User: How can a small binder cover a surface where nonpolar side chains lie among charged groups and exposed backbone, which give up favorable contacts with water when buried? The target is a YlxR domain-containing protein, possibly just one domain of it, and the binder is a 68-residue minibinder.

Target sequence: MRTCVGCRVRAADSELLRVVLVGGDVVPDPRRRMPGRGAWLHPDERCLAKAEKRRAFPRALRAGGAVGVDALRAVLAGGADTGGGIGAGSSRAVEGNRKQVDPS

Starting binder: PNIFENFPDLADFRRFLRRNGIYVDGISDEELNRALGIAIPIAELAQNSEAAMRFLRRIFRRVRRRLQ

In silico complex, binder last:
């Protein structure tokens, strides 16, 4: 059992993707043979986004600063879902702009 | 198998990138080799080259913008 650094839920090792730090980038390690400290993540964009928001990768991988996630984003953008829409608009700034113009 | 494991040298990798519209003029061999090493596990996980090509386009577009 391992804990996903994104959602923080425990899951079987077979359900999680091991990731490691390579030159400042977080890289998938599907064969689990890459050297170094690893972290575990559900292979979906939601858990990637949660891990990024919490800055979980620098802490889990003991990085000295910010890390890149382009490799993970590239892999997960084509995710298990066939739906192409990312960001179904769950968070949006809805501004009802009603202008009242005073006569001048 | 993973297409990125079949390049005998970086010159072949540079030609492959150019054929695919990824221009890496001025990029060091060290950076190319590092990017190739990252592309391999990406392509393996995705079971095709598409995700690795997206990664390569993104990382080298960023570098080209800095050179301009």
């Amino acid at each position: 059992m391992r804990t996903c650094v994104g959602c923080r839920v425990r899951a079987a090792d077979s359900e999680l993707l091991r990731v490691v730090l390579v030159g400042g980038d977080v890289v998938p390690d599907p064969r689990r043979r890459m050297p170094g400290r690893g972290a575990w993540l559900h292979p979906d964009e939601r858990c990637l986004a949660k891990a990024e928001k919490r800055r979980a990768f620098p802490r889990a991988l003991r990085a000295g600063g910010a890390v890149g996630v382009d490799a993970l984003r590239a892999v997960l953008a084509g995710g298990a879902d066939t739906g192409g829409g990312i960001g179904a608009g769950s968070s949006r700034a809805v501004e009802g702009n009603r202008k009242q113009v005073d006569p001048s | 198998p993973n297409i990125f494991e079949n390049f005998p040298d970086l010159a072949d990798f540079r030609r492959f990138l150019r054929r695919n519209g990824i221009y890496v003029d001025g990029i060091s061999d060290e950076e190319l080799n590092r990017a190739l090493g990252i592309a391999i596990p990406i392509a393996e996980l995705a079971q095709n080259s598409e995700a690795a090509m997206r990664f390569l386009r993104r990382i080298f577009r960023r570098v080209r913008r800095r050179l301009q």

Advisor: It has to match the nonpolar shape while leaving polar groups either wet or paired. We can compare each candidate with the incumbent, the best design so far. All structures and outcomes here are computed predictions, and none comes from an assay.

User: Would the R34Q/I38T variant be a stronger or a weaker candidate for binding the target?

Advisor: Weaker, by prediction. In binder helix 2, Arg34 loses its charge and Ile38 becomes smaller and more polar. Neither this candidate nor the start has a reliable placement on the target, so contacts cannot explain the result.

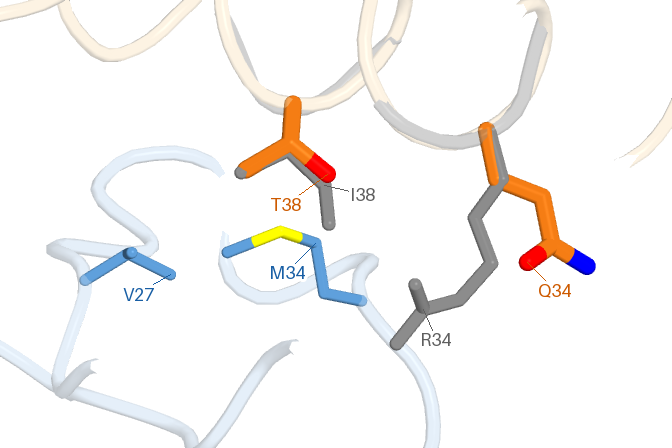
R34Q/I38T near target Val27 and Met34, with the old binder laid onto the new pose, old side chains gray, new ones orange and target residues blue. Throughout, dashed lines are the polar contacts of just the one model drawn; the text goes by what most predictions agree on, which may be fewer bonds.

User: Does R54V/F55L make this a weaker binder?

Advisor: Yes, it is predicted to be weaker. Binder helix 3 gives up a positive charge and an aromatic ring for smaller aliphatic groups. The pose remains uncertain, and neither replacement can be blamed alone.

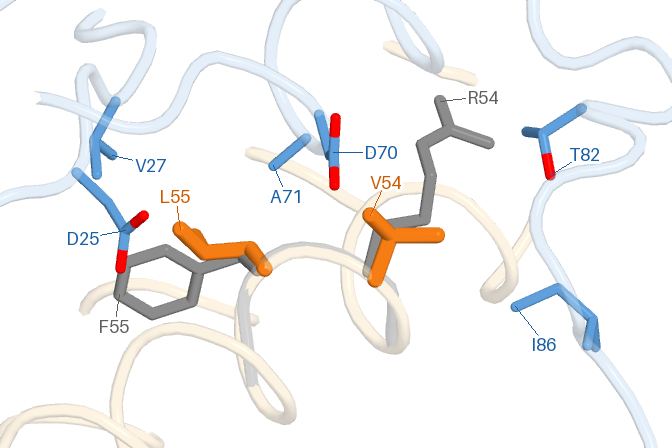
R54V/F55L near target Asp25, Val27, Asp70 and Ala71, with the old binder laid onto the new pose.

User: Would E44Q be a step backward?

Advisor: Yes, computed binding worsens. Glutamine keeps roughly the shape of Glu44 in binder helix 2 but removes its charge. That suggests the charge is useful, although no dependable pose identifies a partner.

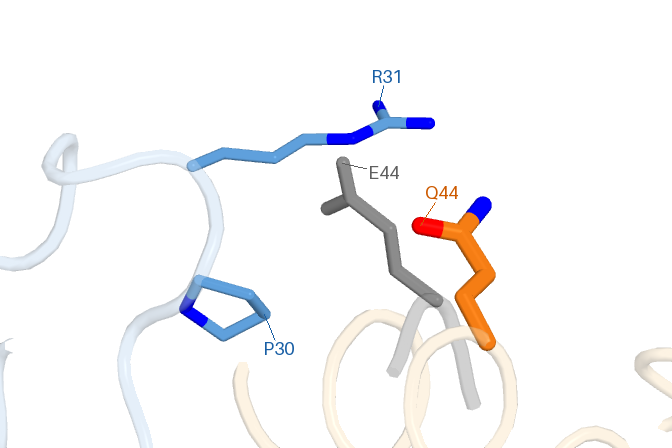
E44Q beside target Pro30 and Arg31.

User: Would R34K/R54F be a stronger or a weaker candidate?

Advisor: Weaker, the predictions suggest. Binder position 34 stays positive with fewer hydrogen-bond donors, while position 54 turns aromatic. There are no trustworthy contacts to interpret.

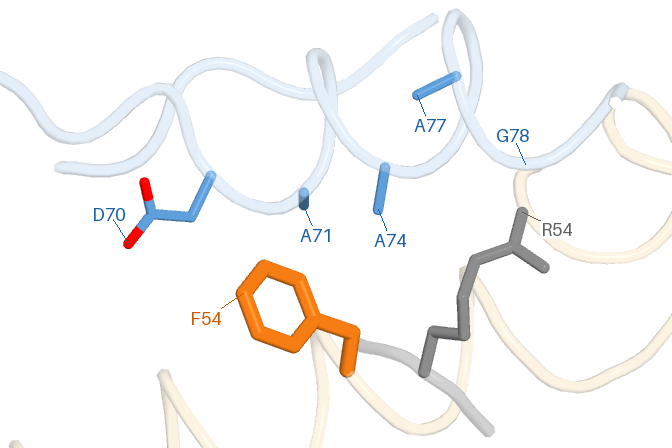
R54F near target Asp70, Ala71 and Ala74.

User: Does A51L/R54Y weaken the binder?

Advisor: Yes, weaker binding is expected. Leucine and tyrosine add hydrophobic surface to binder helix 3, yet the candidate still finds no clear position on the target.

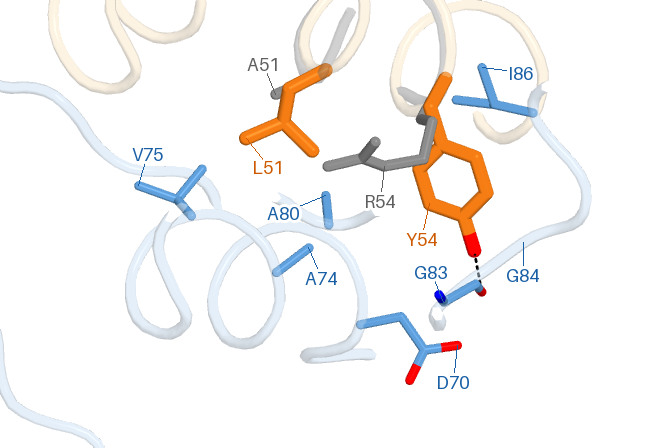
A51L/R54Y near target Asp70, Ala74 and Val75, with the old binder laid onto the new pose.

User: Would R34M/R62Q be a step backward?

Advisor: Yes, modelled binding worsens. Binder helices 2 and 3 each trade an arginine for a neutral side chain. The lost charge might matter, but the geometry is too uncertain to say.

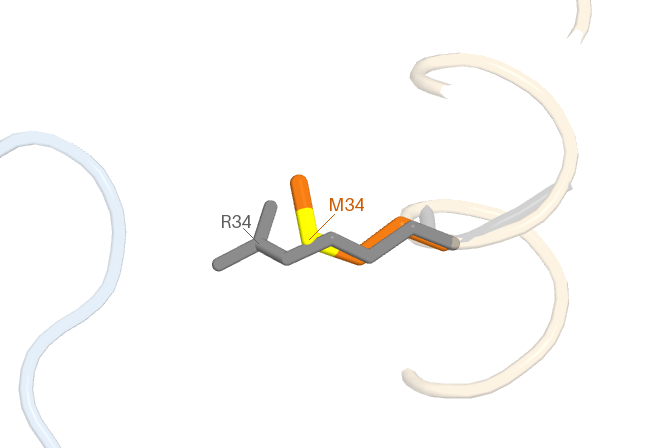
R34M with the old binder laid onto the new pose and no target residue close enough to draw.

User: Would P41V/F55W bind more strongly or more weakly?

Advisor: More weakly, by prediction, so the start remains the incumbent. Valine replaces the rigid ring of Pro41 in binder helix 2, and tryptophan enlarges Phe55 in helix 3. With the pose unresolved, the cause stays open.

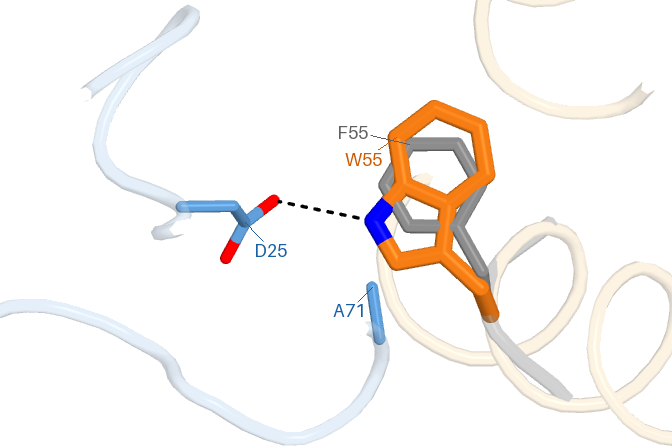
F55W near target Asp25 and Ala71, with the old binder laid onto the new pose.

User: Does I38A make this a weaker binder?

Advisor: No, it is predicted to be far stronger, and it becomes the incumbent. The binder now has a credible pose, with Ala38 in helix 2 nestled against target Val22 and Val27. Those strand residues probably leave room for a methyl group but not for branched isoleucine. Alanine also favors helices. The earlier threonine is branched too, though it comes paired with another replacement.

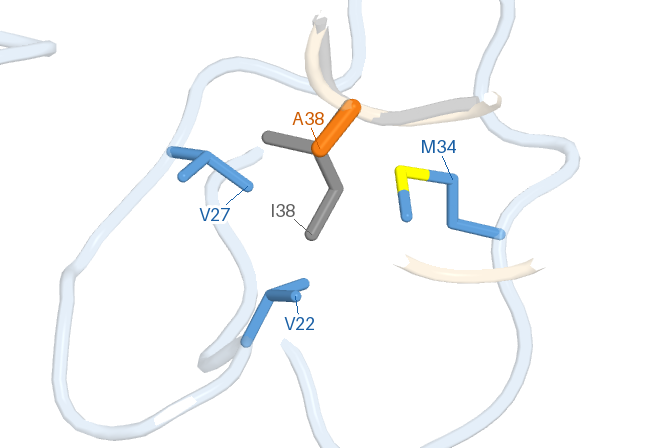
I38A near target Val22, Val27 and Met34, with the old binder laid onto the new pose.

User: With Ala38 carried forward, would R34K/L45A be a step backward?

Advisor: Yes, predicted binding worsens sharply. Binder Arg34 hydrogen-bonds to the backbone of target Leu21 and Pro35 and rests on Val22, whereas lysine only grazes Val22. Further along helix 2, binder Leu45 meets target Pro28, Pro30, Val75 and Ile86, while alanine keeps only Val75. Either loss could contribute.

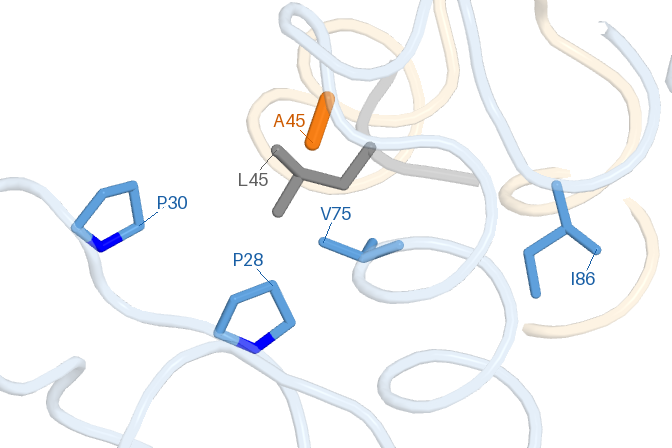
L45A among target Pro28, Pro30, Val75 and Ile86.

User: Would Q47N/N48D be a stronger or a weaker candidate?

Advisor: Stronger, according to the predictions, and both replacements join I38A in the incumbent. They shorten one side chain and add a negative charge in the binder loop between helices 2 and 3. Neither position touches the target consistently, before or after, so contacts do not explain the gain.

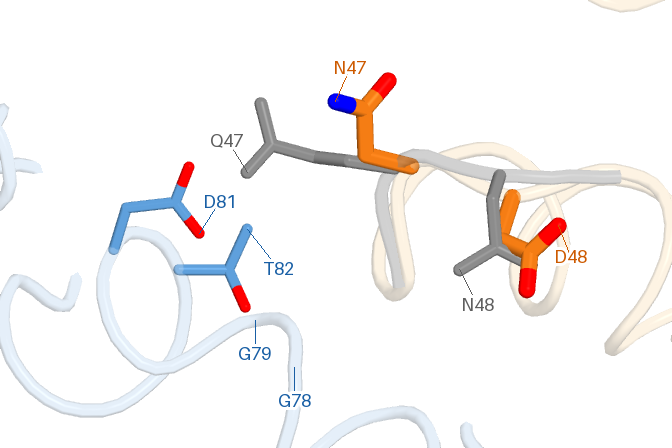
Q47N/N48D with target Gly78, Gly79, Asp81 and Thr82.

User: Does A51I weaken the binder?

Advisor: No, computed binding is about unchanged, and the incumbent keeps alanine. Ala51 in binder helix 3 just brushes target Ala74, while isoleucine sits against it. Extra contact here apparently brings little net benefit.

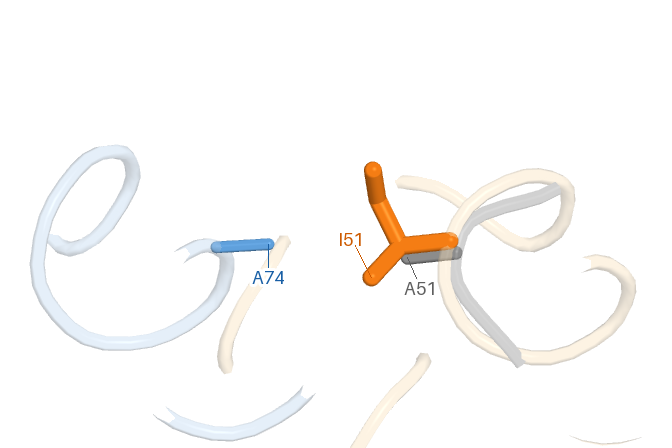
A51I beside target Ala74.

User: Would L45V be a step backward?

Advisor: Yes, a large one in predicted binding. Binder Leu45 spans target Pro28, Pro30 and Val75. Valine touches target Val75 and Ile86 but loses the prolines. It is still nonpolar, so the likely problem is its shorter reach, perhaps along with its poorer fit in a helix.

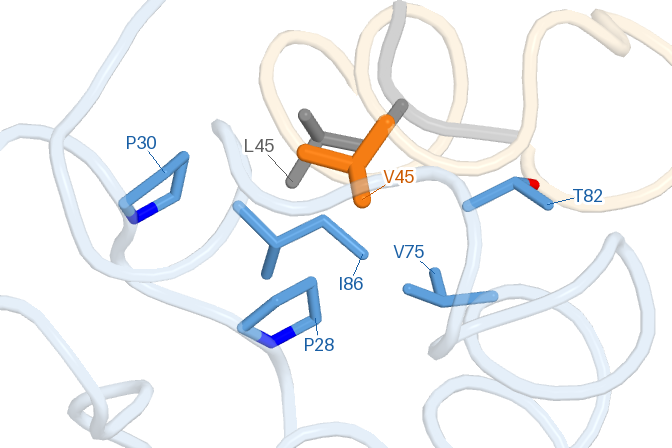
L45V among target Pro28, Pro30, Val75 and Ile86.

User: Would L45N be a stronger or a weaker candidate?

Advisor: Far weaker, as modelled. Asparagine keeps target Val75 but loses the prolines, and neighboring binder Ala46 loses its own contact with Val75. A polar amide is probably a poor match for this greasy patch. Alanine, valine and asparagine all miss the prolines, which suggests that leucine's value lies in reaching them.

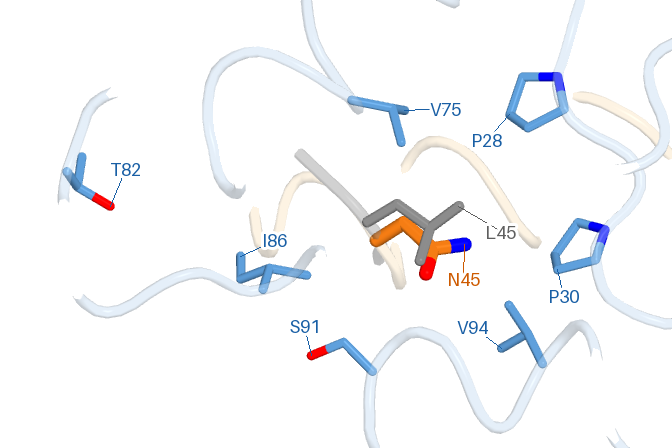
L45N with target Pro28, Pro30, Val75, Thr82 and Ile86.

User: Does R58G make this a weaker binder?

Advisor: Yes, it is predicted to be weaker. Arg58 in binder helix 3 lies against target Asp25 and Asp70 and forms salt bridges with them. Glycine makes no lasting contact. Losing the charge pairing is a plausible cause, and glycine may also loosen the helix.

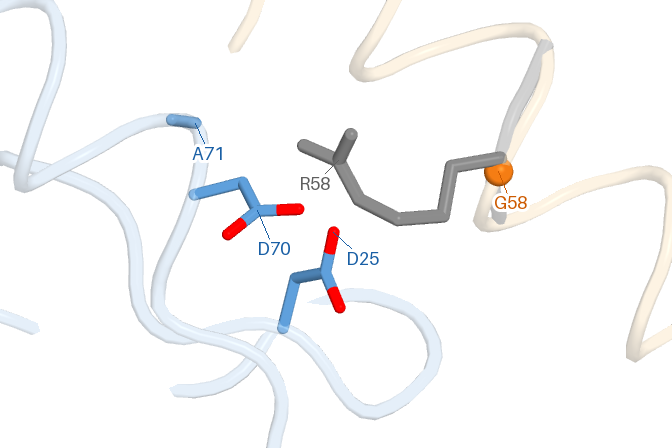
R58G near target Asp25, Asp70 and Ala71.

User: Would I42W/R58H be a step backward?

Advisor: Yes, computed binding worsens greatly. In the incumbent, Ile42 of binder helix 2 fits against target Val27, Pro28 and Ala71, and binder Arg58 pairs with the aspartates. The candidate has no reliable pose. Tryptophan may be too bulky, and histidine is shorter than arginine and mostly neutral, but their effects cannot be separated.

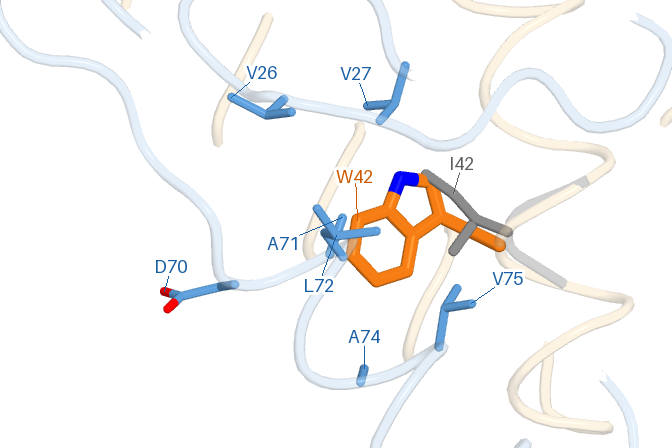
I42W near target Val27, Ala71 and Val75, with the variant laid onto the earlier design's pose.

User: Would I59K bind more strongly or more weakly?

Advisor: Far more weakly, by prediction. Ile59 in binder helix 3 rests against target Gly23 and Asp25, while lysine hydrogen-bonds to the backbone of target Val22 and Gly23. Elsewhere, binder Arg34 loses its bond to target Pro35, and binder Phe55 and Arg58 lose their packing against target Val22 and Asp25, respectively. The new bonds seem to come at the expense of the wider fit.

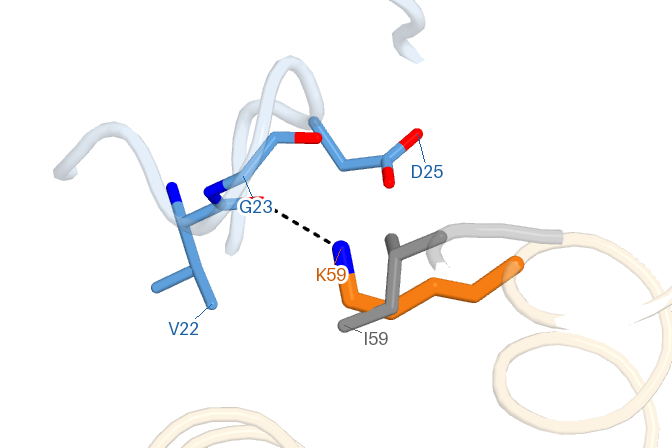
I59K beside target Val22, Gly23 and Asp25.

User: Which candidate ranks highest overall?

Advisor: The incumbent carrying I38A/Q47N/N48D. It is predicted to bind far better than the start, and its interface is modelled with confidence.

Final binder: PNIFENFPDLADFRRFLRRNGIYVDGISDEELNRALGAAIPIAELANDSEAAMRFLRRIFRRVRRRLQ

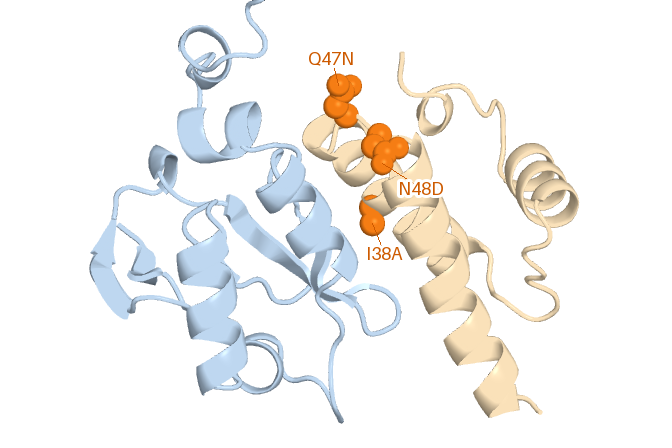
The whole final complex, with the target pale blue, the binder pale orange and side chains that differ from the start as orange spheres.

User: What does this target want from a binder?

Advisor: The predictions favor a closely sized nonpolar face on binder helix 2. That means a small alanine at 38 against target Val22 and Val27, isoleucine at 42 against target Val27, Pro28 and Ala71, and leucine at 45 reaching target Pro28, Pro30 and Val75. Binder Pro41, Ala46 and, from helix 3, Phe55 extend this surface, though no candidate tests them alone.

Around that face, they favor complementary polar groups. Binder Arg58 pairs with target Asp25 and Asp70, binder Arg62 with target Asp25 and the Gly23 backbone, and binder Glu44 with target Arg31. Binder Arg34 bonds to the target backbone at Leu21 and Pro35. They also favor nonpolar Ile59 on the binder and, for unclear reasons, Asn47 with Asp48 in its loop.

They argue against a large branched side chain at binder position 38, a shorter or polar one at 45, removing the side chain at 58, and lysine at 59. Extra bulk at 42 is suspect too, though that evidence comes only from a paired replacement.